The target is S-adenosylmethionine decarboxylase proenzyme: MPWGKLAIINLYECYPDYLRDKKKIKKFIRELYKNINMNKVGKTIIKRFGKGPLRGYSAMQFIKTSSITAHFDEENNRAFIDIFSCKKFNEKRAEQFSKDFFKAKKSKIKILDRE

The starting binder is a nanobody: ELQLVESGGGLVQAGGSLTVSCAASGRTYGINIMAWSRQAPGKERELVAGIFYDGTTNYADTVKGRFTISRDNAKNTLYLQMNSLKPEDTAMYYCAADGRSTGPGGEWYLYWGQGTQVTVSG

Folding the sequences together gives this model.
Amino acid sequence: MPWGKLAIINLYECYPDYLRDKKKIKKFIRELYKNINMNKVGKTIIKRFGKGPLRGYSAMQFIKTSSITAHFDEENNRAFIDIFSCKKFNEKRAEQFSKDFFKAKKSKIKILDRE
Amino acid sequence: ELQLVESGGGLVQAGGSLTVSCAASGRTYGINIMAWSRQAPGKERELVAGIFYDGTTNYADTVKGRFTISRDNAKNTLYLQMNSLKPEDTAMYYCAADGRSTGPGGEWYLYWGQGTQVTVSG
């Protein structure tokens, strides 16, 4: 029995300033879960790692039946957004919203059903 | 590919304690976020607790004060210490981790384990 769906949204050639701006990232997370009609649980946690292969912000937002995690690669202006949900949501809208928010020139989405 | 294996589940009486673990193995450039979720029969899956590489934590209100999430970054192992267990904590507990792929793109992926059963009687 499937117990969830994972949408993997990768953004490329993002506007660099937004990937480096904690306030913009927080706004993105808030607008994302509202765009897919979900209600947050607890705080949006955003932390920046300053060295190694993990340079950039990582974000985590709990949602009642879902989660949003994201990683922002400052070196190559990429964003990696994972939306896991036990409820249906509009994956294409989530991808397009994310692409537009970061002014990315290219995006990819992959959908995985969990069983 | 990152693999997550949970262990430590079992039967425990109400009021008791139990620790579940999750070992992450396989090739990865790093794991920033690890989390526990749970799913009781007939219920929706819920996130229980999350932890960043630097030890920053977040908890669901239903477990706050009773559960403690921790991680050993050297071993890539995640723990959930569960105290004051209640029958409503009965669920399959799943480990999750965001790992950076060692493939050519160096992309981040969310991985989930197969779960470990915790049953609280009484």
């Amino acid at each position: 029995m499937p117990w969830g769906k994972l949408a993997i949204i990768n953004l490329y050639e993002c506007y660099p300033d937004y990937l480096r701006d904690k306030k913009k990232i927080k706004k993105f997370i808030r607008e994302l879960y509202k765009n897919i009609n979900m209600n947050k649980v607890g705080k949006t946690i955003i932390k920046r790692f300053g060295k190694g292969p993990l340079r950039g912000y990582s974000a985590m937002q709990f949602i009642k039946t879902s989660s949003i995690t994201a990683h922002f690669d400052e070196e190559n202006n990429r964003a990696f957004i994972d939306i896991f949900s036990c409820k249906k949501f509009n994956e294409k809208r989530a991808e397009q919203f994310s692409k537009d928010f970061f002014k990315a020139k290219k995006s990819k989405i992959k959908i995985l059903d969990r069983e | 590919e990152l693999q997550l294996v949970e262990s430590g589940g079992g039967l425990v009486q109400a009021g008791g304690s139990l620790t579940v673990s999750c070992a992450a193995s396989g090739r990865t450039y790093g794991i920033n976020i690890m989390a526990w979720s749970r799913q009781a029969p007939g219920k929706e899956r819920e996130l229980v607790a999350g932890i960043f590489y630097d030890g920053t934590t977040n908890y669901a209100d239903t477990v706050k004060g009773r559960f403690t999430i921790s991680r050993d970054n050297a071993k890539n192992t995640l723990y959930l210490q569960m105290n004051s267990l209640k029958p409503e904590d009965t669920a399959m507990y799943y480990c999750a981790a965001d790992g950076r792929s060692t493939g050519p793109g160096g992309e981040w992926y969310l991985y989930w384990g197969q779960g470990t059963q915790v049953t609280v009687s009484g």

The site is mostly a sheet of beta strands, where the target's hydrophobic Ile45, Phe49, Met60, Phe80 and Phe84 lie among polar and charged residues such as Lys47, His71 and Asp82. Numbering is sequential along each chain, not by an antibody scheme. All structures and binding effects here are computed predictions rather than measurements.

Problem: What does D54V+D98T+Y109H, spanning CDR2 and CDR3, do to the starting design?

Solution: Predicted affinity is about the same, so the start remains the current lead. Val54 gives up a salt bridge to target Lys47. Thr98 keeps a hydrogen bond to target His71, loses one to Thr69 and removes a negative charge near Asp82, while His109 makes no steady contact. Gains and losses may cancel.

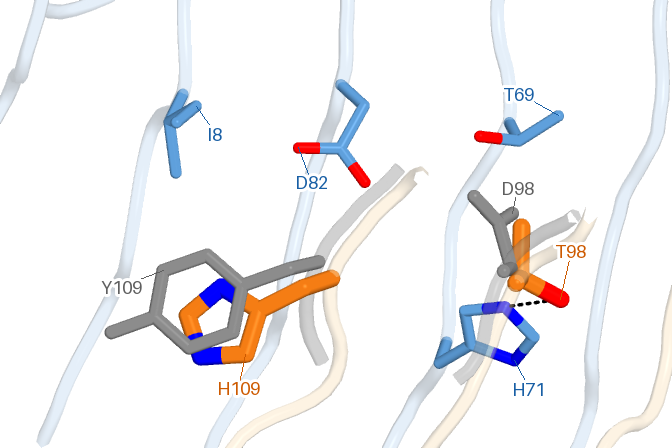
D98T and Y109H near target Thr69, His71 and Asp82, with old side chains gray, new ones orange and target residues blue. In every panel, a dashed line is a polar contact in that particular model; the description keeps to bonds found in a majority of the models.

Problem: How does L110K in CDR3 fare?

Solution: Predicted affinity decreases sharply. Leu110 rests against target Leu6, whereas the lysine mutant cannot be placed reliably. A charge probably suits this partly hydrophobic spot poorly.

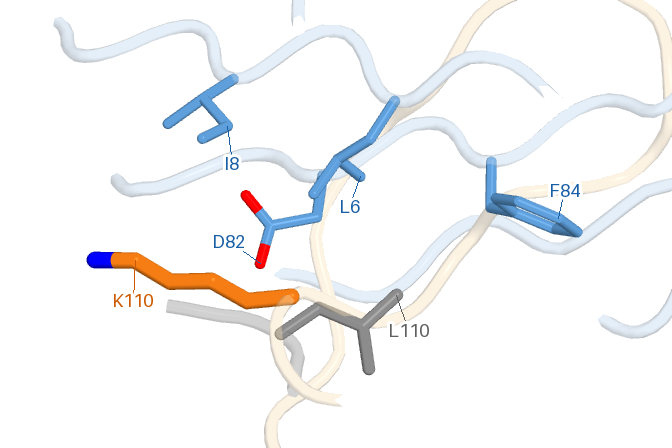
L110K overlaid on the earlier pose, near target Leu6, Asp82 and Phe84.

Problem: What about G50M+F52Q+D98Y, in CDR2 and CDR3?

Solution: The modelled interface deteriorates badly, leaving no dependable pose. In the current lead, Phe52 touches six target residues, including Ile45, Phe49 and Met60. Losing that ring could be costly, as could added bulk at binder positions 50 and 98, but the effects cannot be separated.

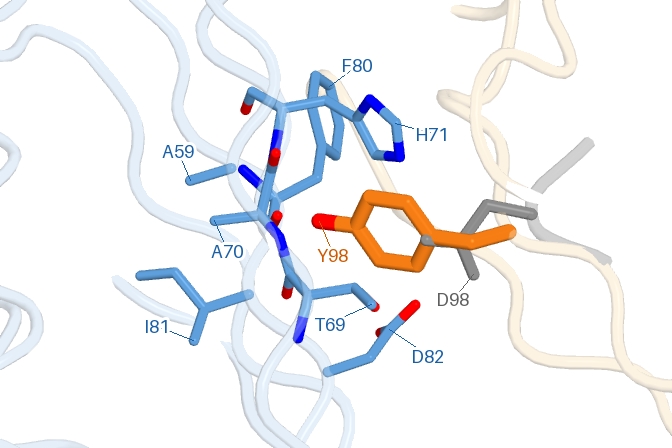
D98Y overlaid on the earlier pose, near target Thr69, His71 and Asp82.

Problem: Does E107A in CDR3 make a difference?

Solution: It is predicted to be harmless, though it is not kept. Ala107 still touches target Phe80 but lacks the glutamate's hydrogen bonds to Asn10 and Tyr12, suggesting that those bonds add little.

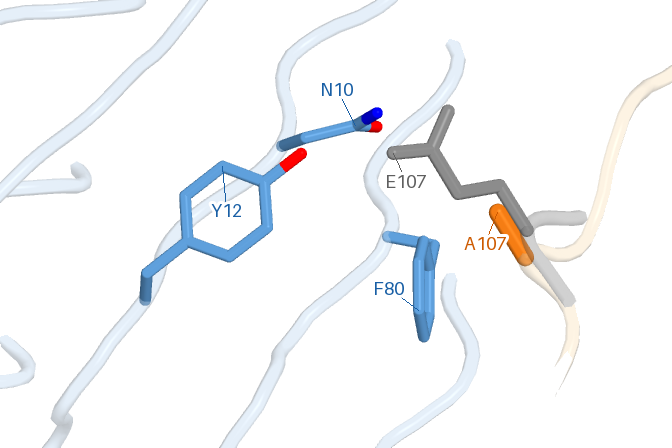
E107A beside target Asn10, Tyr12 and Phe80.

Problem: What happens with N32D in CDR1?

Solution: Predicted affinity is far lower. Asn32 lies against target Phe49 and hydrogen-bonds to Ser58; with aspartate, the binding mode becomes uncertain. The two side chains have similar shapes, so the new charge or the lost hydrogen-bond donor is the likely cause.

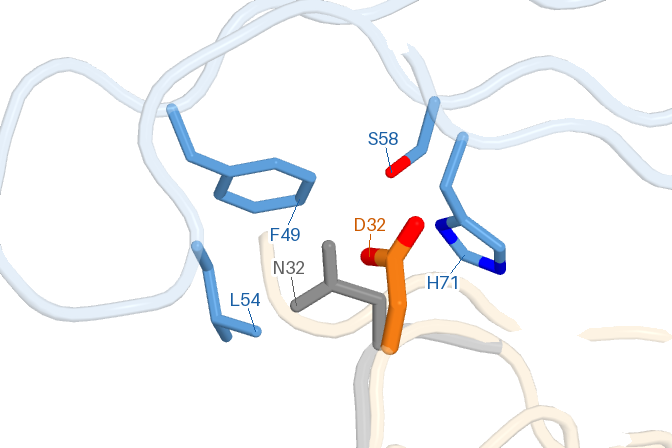
N32D overlaid on the earlier pose, near target Phe49, Ser58 and His71.

Problem: How does N32Y+R100V+E107L, across CDR1 and CDR3, compare?

Solution: The combination is predicted to be very harmful, and no trustworthy pose emerges. It replaces Asn32, the partner of target Ser58, and Arg100, which leans on target Leu54. Since binder position 107 tolerates alanine, these two are likelier culprits, although leucine there is untested alone.

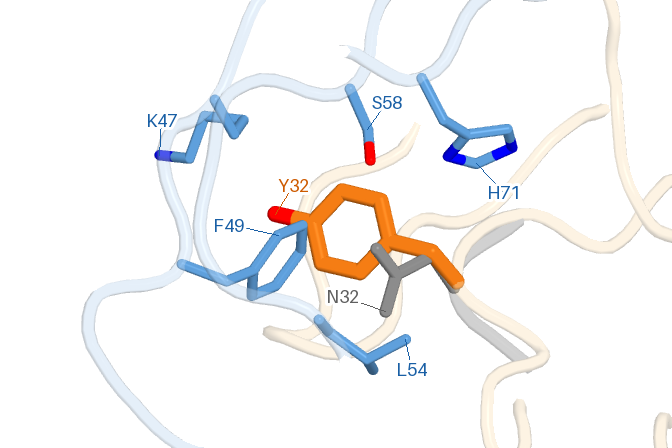
N32Y overlaid on the earlier pose, near target Phe49, Leu54 and Ser58.

Problem: What does a larger ring, F52W, do in CDR2?

Solution: Predicted affinity decreases. Trp52 retains target Ile45, Lys47, Phe49 and Met60 but loses Ser58 and Ala59, and binder Ile33 parts from target Thr69 and His71. The extra bulk may keep neighboring loops from seating closely.

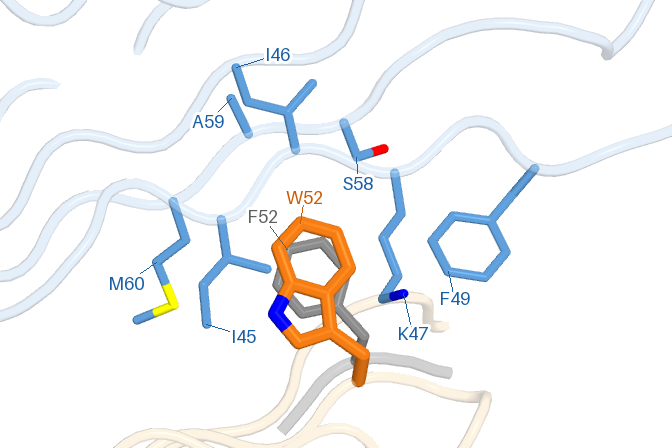
F52W among target Ile45, Lys47, Phe49 and Met60.

Problem: What follows from L110N in CDR3?

Solution: The modelled interface deteriorates severely, with no reliable placement. Asparagine is neutral, so charge alone cannot explain this position's sensitivity. Losing leucine's hydrophobic contact with target Leu6 would fit both polar replacements.

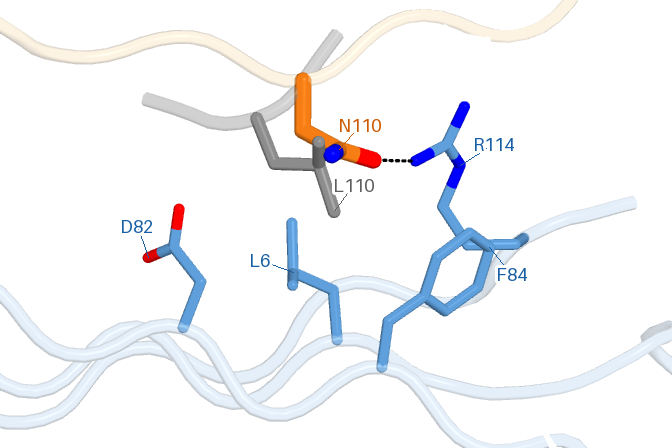
L110N near target Leu6, Asp82 and Phe84.

Problem: How does I51W+D54W+G105Q, in CDR2 and CDR3, turn out?

Solution: Predicted affinity is much lower, and the pose is uncertain. In the current lead, Ile51 grazes target Met60, Asp54 pairs with target Lys47, and Gly105's backbone bonds to target Arg78. Three larger side chains may distort the loops, but none can be singled out.

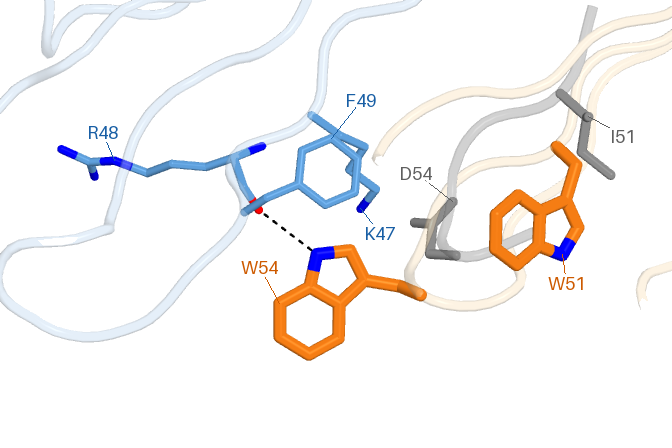
D54W and I51W near target Lys47, Arg48 and Phe49.

Problem: What does the CDR3 charge reversal R100E bring?

Solution: A large decrease in predicted affinity. Arg100 touches target Leu54 and sits near the similarly charged Arg78, so glutamate looks attractive, yet the mutant has no convincing pose. Those contacts do not readily explain the result.

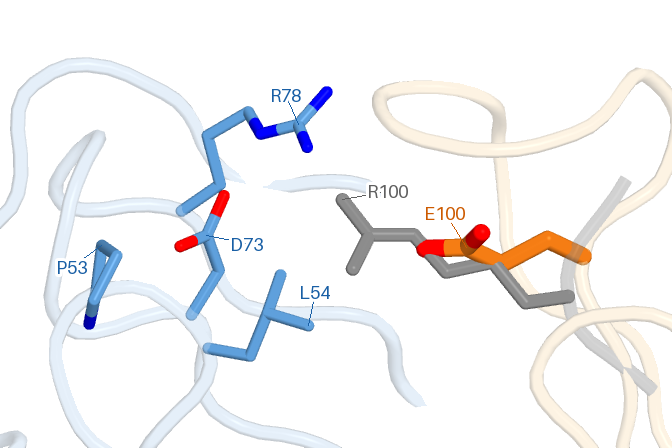
R100E near target Leu54, Asp73 and Arg78.

Problem: How does adding a hydroxyl through F52Y affect CDR2?

Solution: Predicted affinity is lower. Tyr52 gains hydrogen bonds to the target backbone at Ile45, Ser58 and Met60, but loses packing against Phe49 and Ala59. The bonds may not repay the cost of burying a polar group and disturbing the fit.

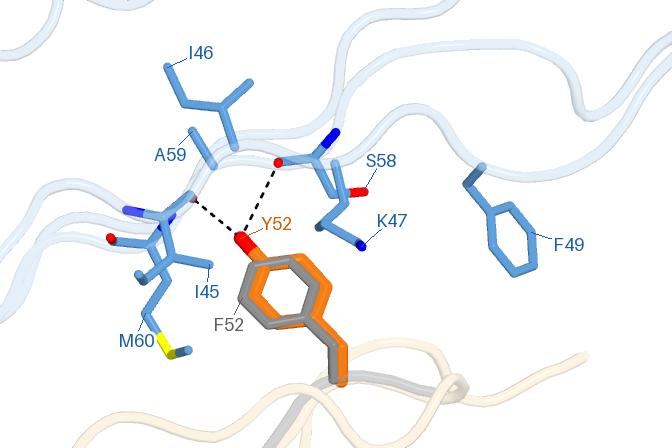
F52Y among target Ile45, Phe49, Ser58 and Met60.

Problem: What comes of Y53W+D54Q+Y111E, in CDR2 and CDR3?

Solution: The modelled interface deteriorates. Trp53 loses tyrosine's contact with target Phe49, Gln54 touches that ring instead of pairing with target Lys47, and Glu111 only brushes target Arg114. Binder Asn32 also leaves its usual partners, so the disruption seems to reach CDR1.

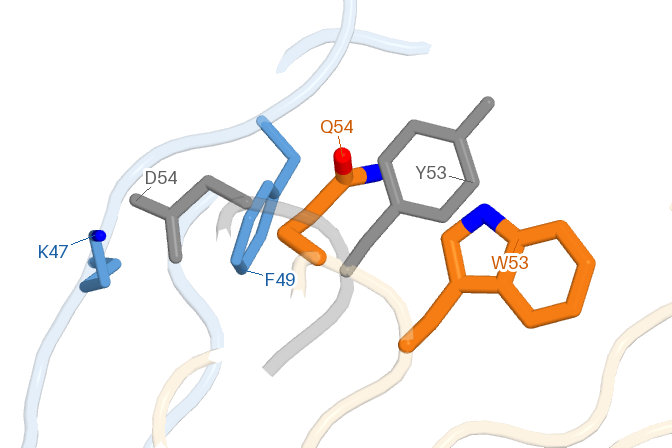
D54Q and Y53W beside target Lys47 and Phe49.

Problem: What is the effect of D98S in CDR3?

Solution: Predicted affinity increases, and this mutant becomes the current lead. Ser98 keeps the packing and hydrogen bond with target His71, though the bond to Thr69 goes. Relief of repulsion from target Asp82 probably helps. Threonine and tyrosine also remove the charge, but their size or accompanying replacements may mask the benefit.

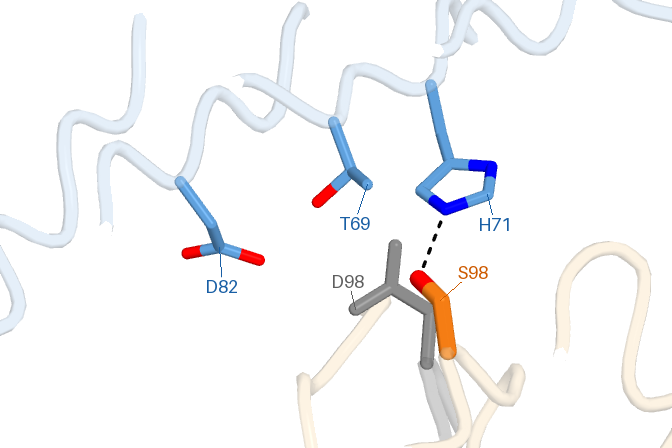
D98S beside target Thr69, His71 and Asp82.

Problem: With Ser98 in place, how does L110K fare?

Solution: It is again predicted to be very harmful. Leu110 now lies against target Asp82, a plausible partner for lysine, yet no reliable complex forms in the model. A nearby opposite charge apparently cannot make up for losing leucine.

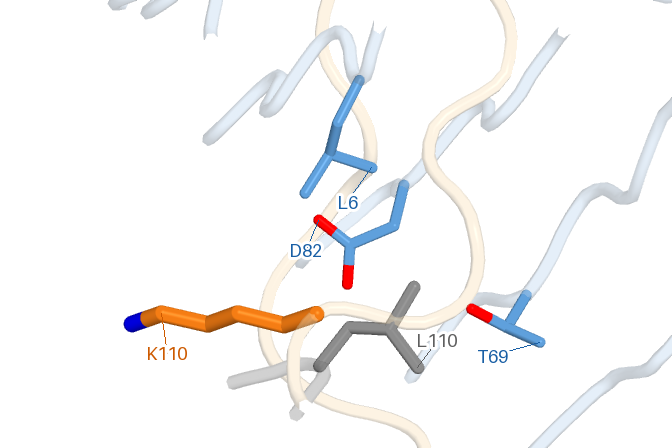
L110K overlaid on the earlier pose, near target Leu6, Thr69 and Asp82.

Problem: What does N32V+I33V+G105L do in CDR1 and CDR3?

Solution: Predicted affinity decreases greatly. Val32 trades target Phe49 and Ser58 for His71, while the shorter Val33 keeps target Met60 but loses Thr69 and His71. Leu105 preserves the backbone bond to target Arg78, which points tentatively to the CDR1 replacements.

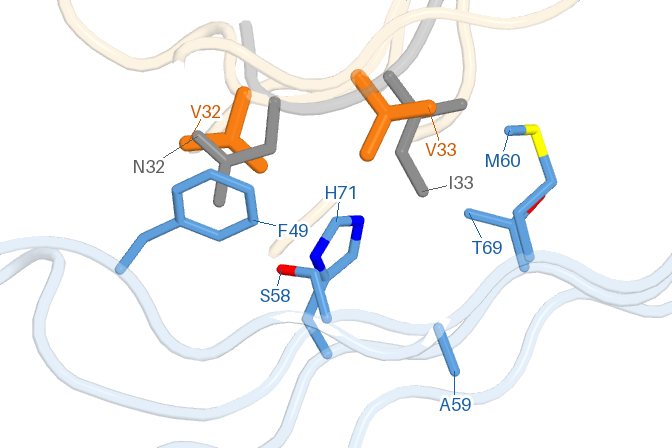
I33V and N32V near target Phe49, Ser58, Met60 and His71.

Problem: How does the CDR3 mutant E107W+W108V+L110Y compare?

Solution: Its predicted affinity is far lower. Trp107 loses contact with target Phe80, Val108 meets target His71 and Phe80 with a much smaller side chain, and Tyr110 spreads across target Leu6, Thr69, Asp82 and Phe84. The added contacts may reflect crowding, but the cause is unresolved.

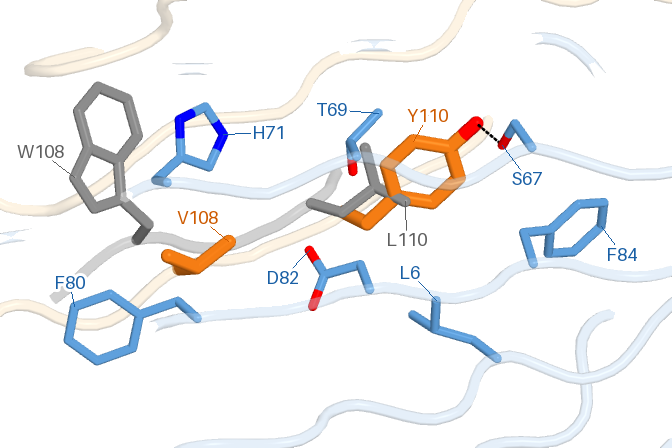
L110Y and W108V near target Leu6, His71, Phe80 and Asp82.

Problem: What happens with F52I in CDR2?

Solution: The modelled interface deteriorates sharply. Ile52 reaches only target Ile45 and Met60, and binder Asn32 and Thr56 lose target Phe49 and Lys47, respectively. Hydrophobicity seems insufficient without the ring's flat shape and reach.

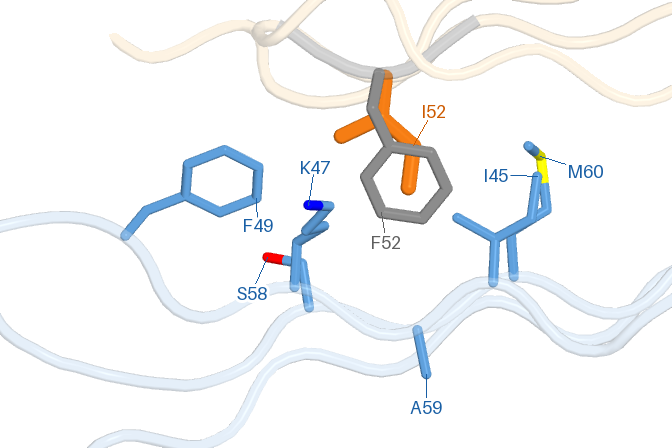
F52I among target Ile45, Lys47, Phe49 and Met60.

Problem: What does T28S+G30S+Y109K, in CDR1 and CDR3, change?

Solution: Predicted affinity is higher, and all three replacements are kept. Position 28 stays clear of the target, Ser30 now brushes target Leu54, and Lys109, like the tyrosine, only grazes target Asp82. Binder Thr102 gains contact with target Leu54. Loop adjustment or charge attraction might contribute, but these light contacts do not establish why.

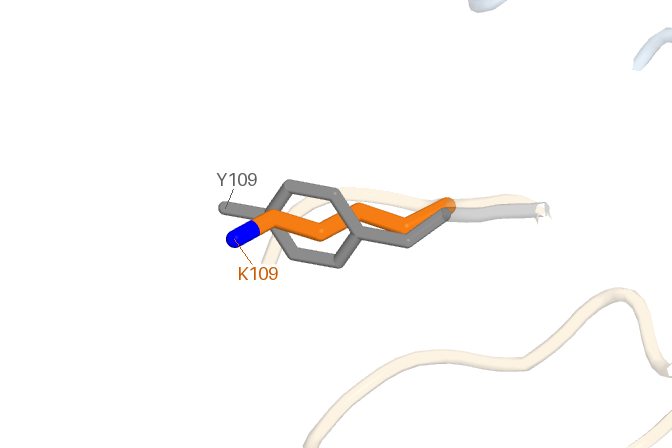
Y109K, with no target residue close enough to be drawn.

The best design carries T28S+G30S+D98S+Y109K, with a confidently modelled interface and far higher predicted affinity than the start: ELQLVESGGGLVQAGGSLTVSCAASGRSYSINIMAWSRQAPGKERELVAGIFYDGTTNYADTVKGRFTISRDNAKNTLYLQMNSLKPEDTAMYYCAASGRSTGPGGEWKLYWGQGTQVTVSG

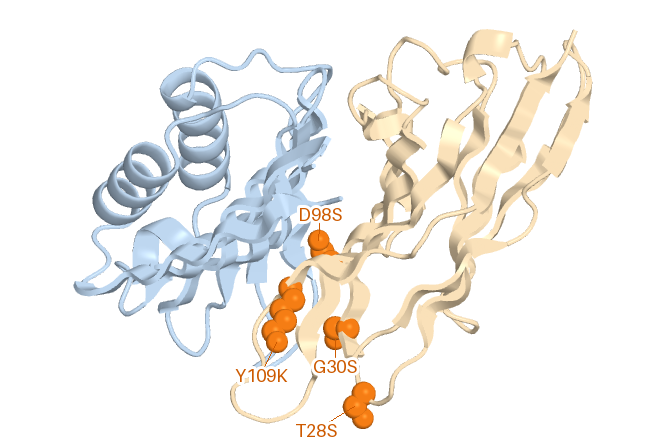
The final complex, target pale blue and binder pale orange, with side chains that differ from the start as orange spheres.

The predictions favor a binder with phenylalanine at 52, covering the target patch around Ile45, Phe49 and Met60; asparagine at 32, bonding to target Ser58; and leucine at 110, beside target Leu6. They prefer small, neutral serine at 98, near target His71 and Asp82, and arginine over glutamate at 100. Binder Ile33 and Trp108 add packing, as do framework Leu47 and Trp112, though none is tested alone.

The replacements to avoid are larger, more polar or nonaromatic side chains at binder position 52, polar ones at 110, and a negative charge at 32, 98 or 100. Across this site, the predictions appear to reward close fit and well-placed charge more than extra hydrogen bonds.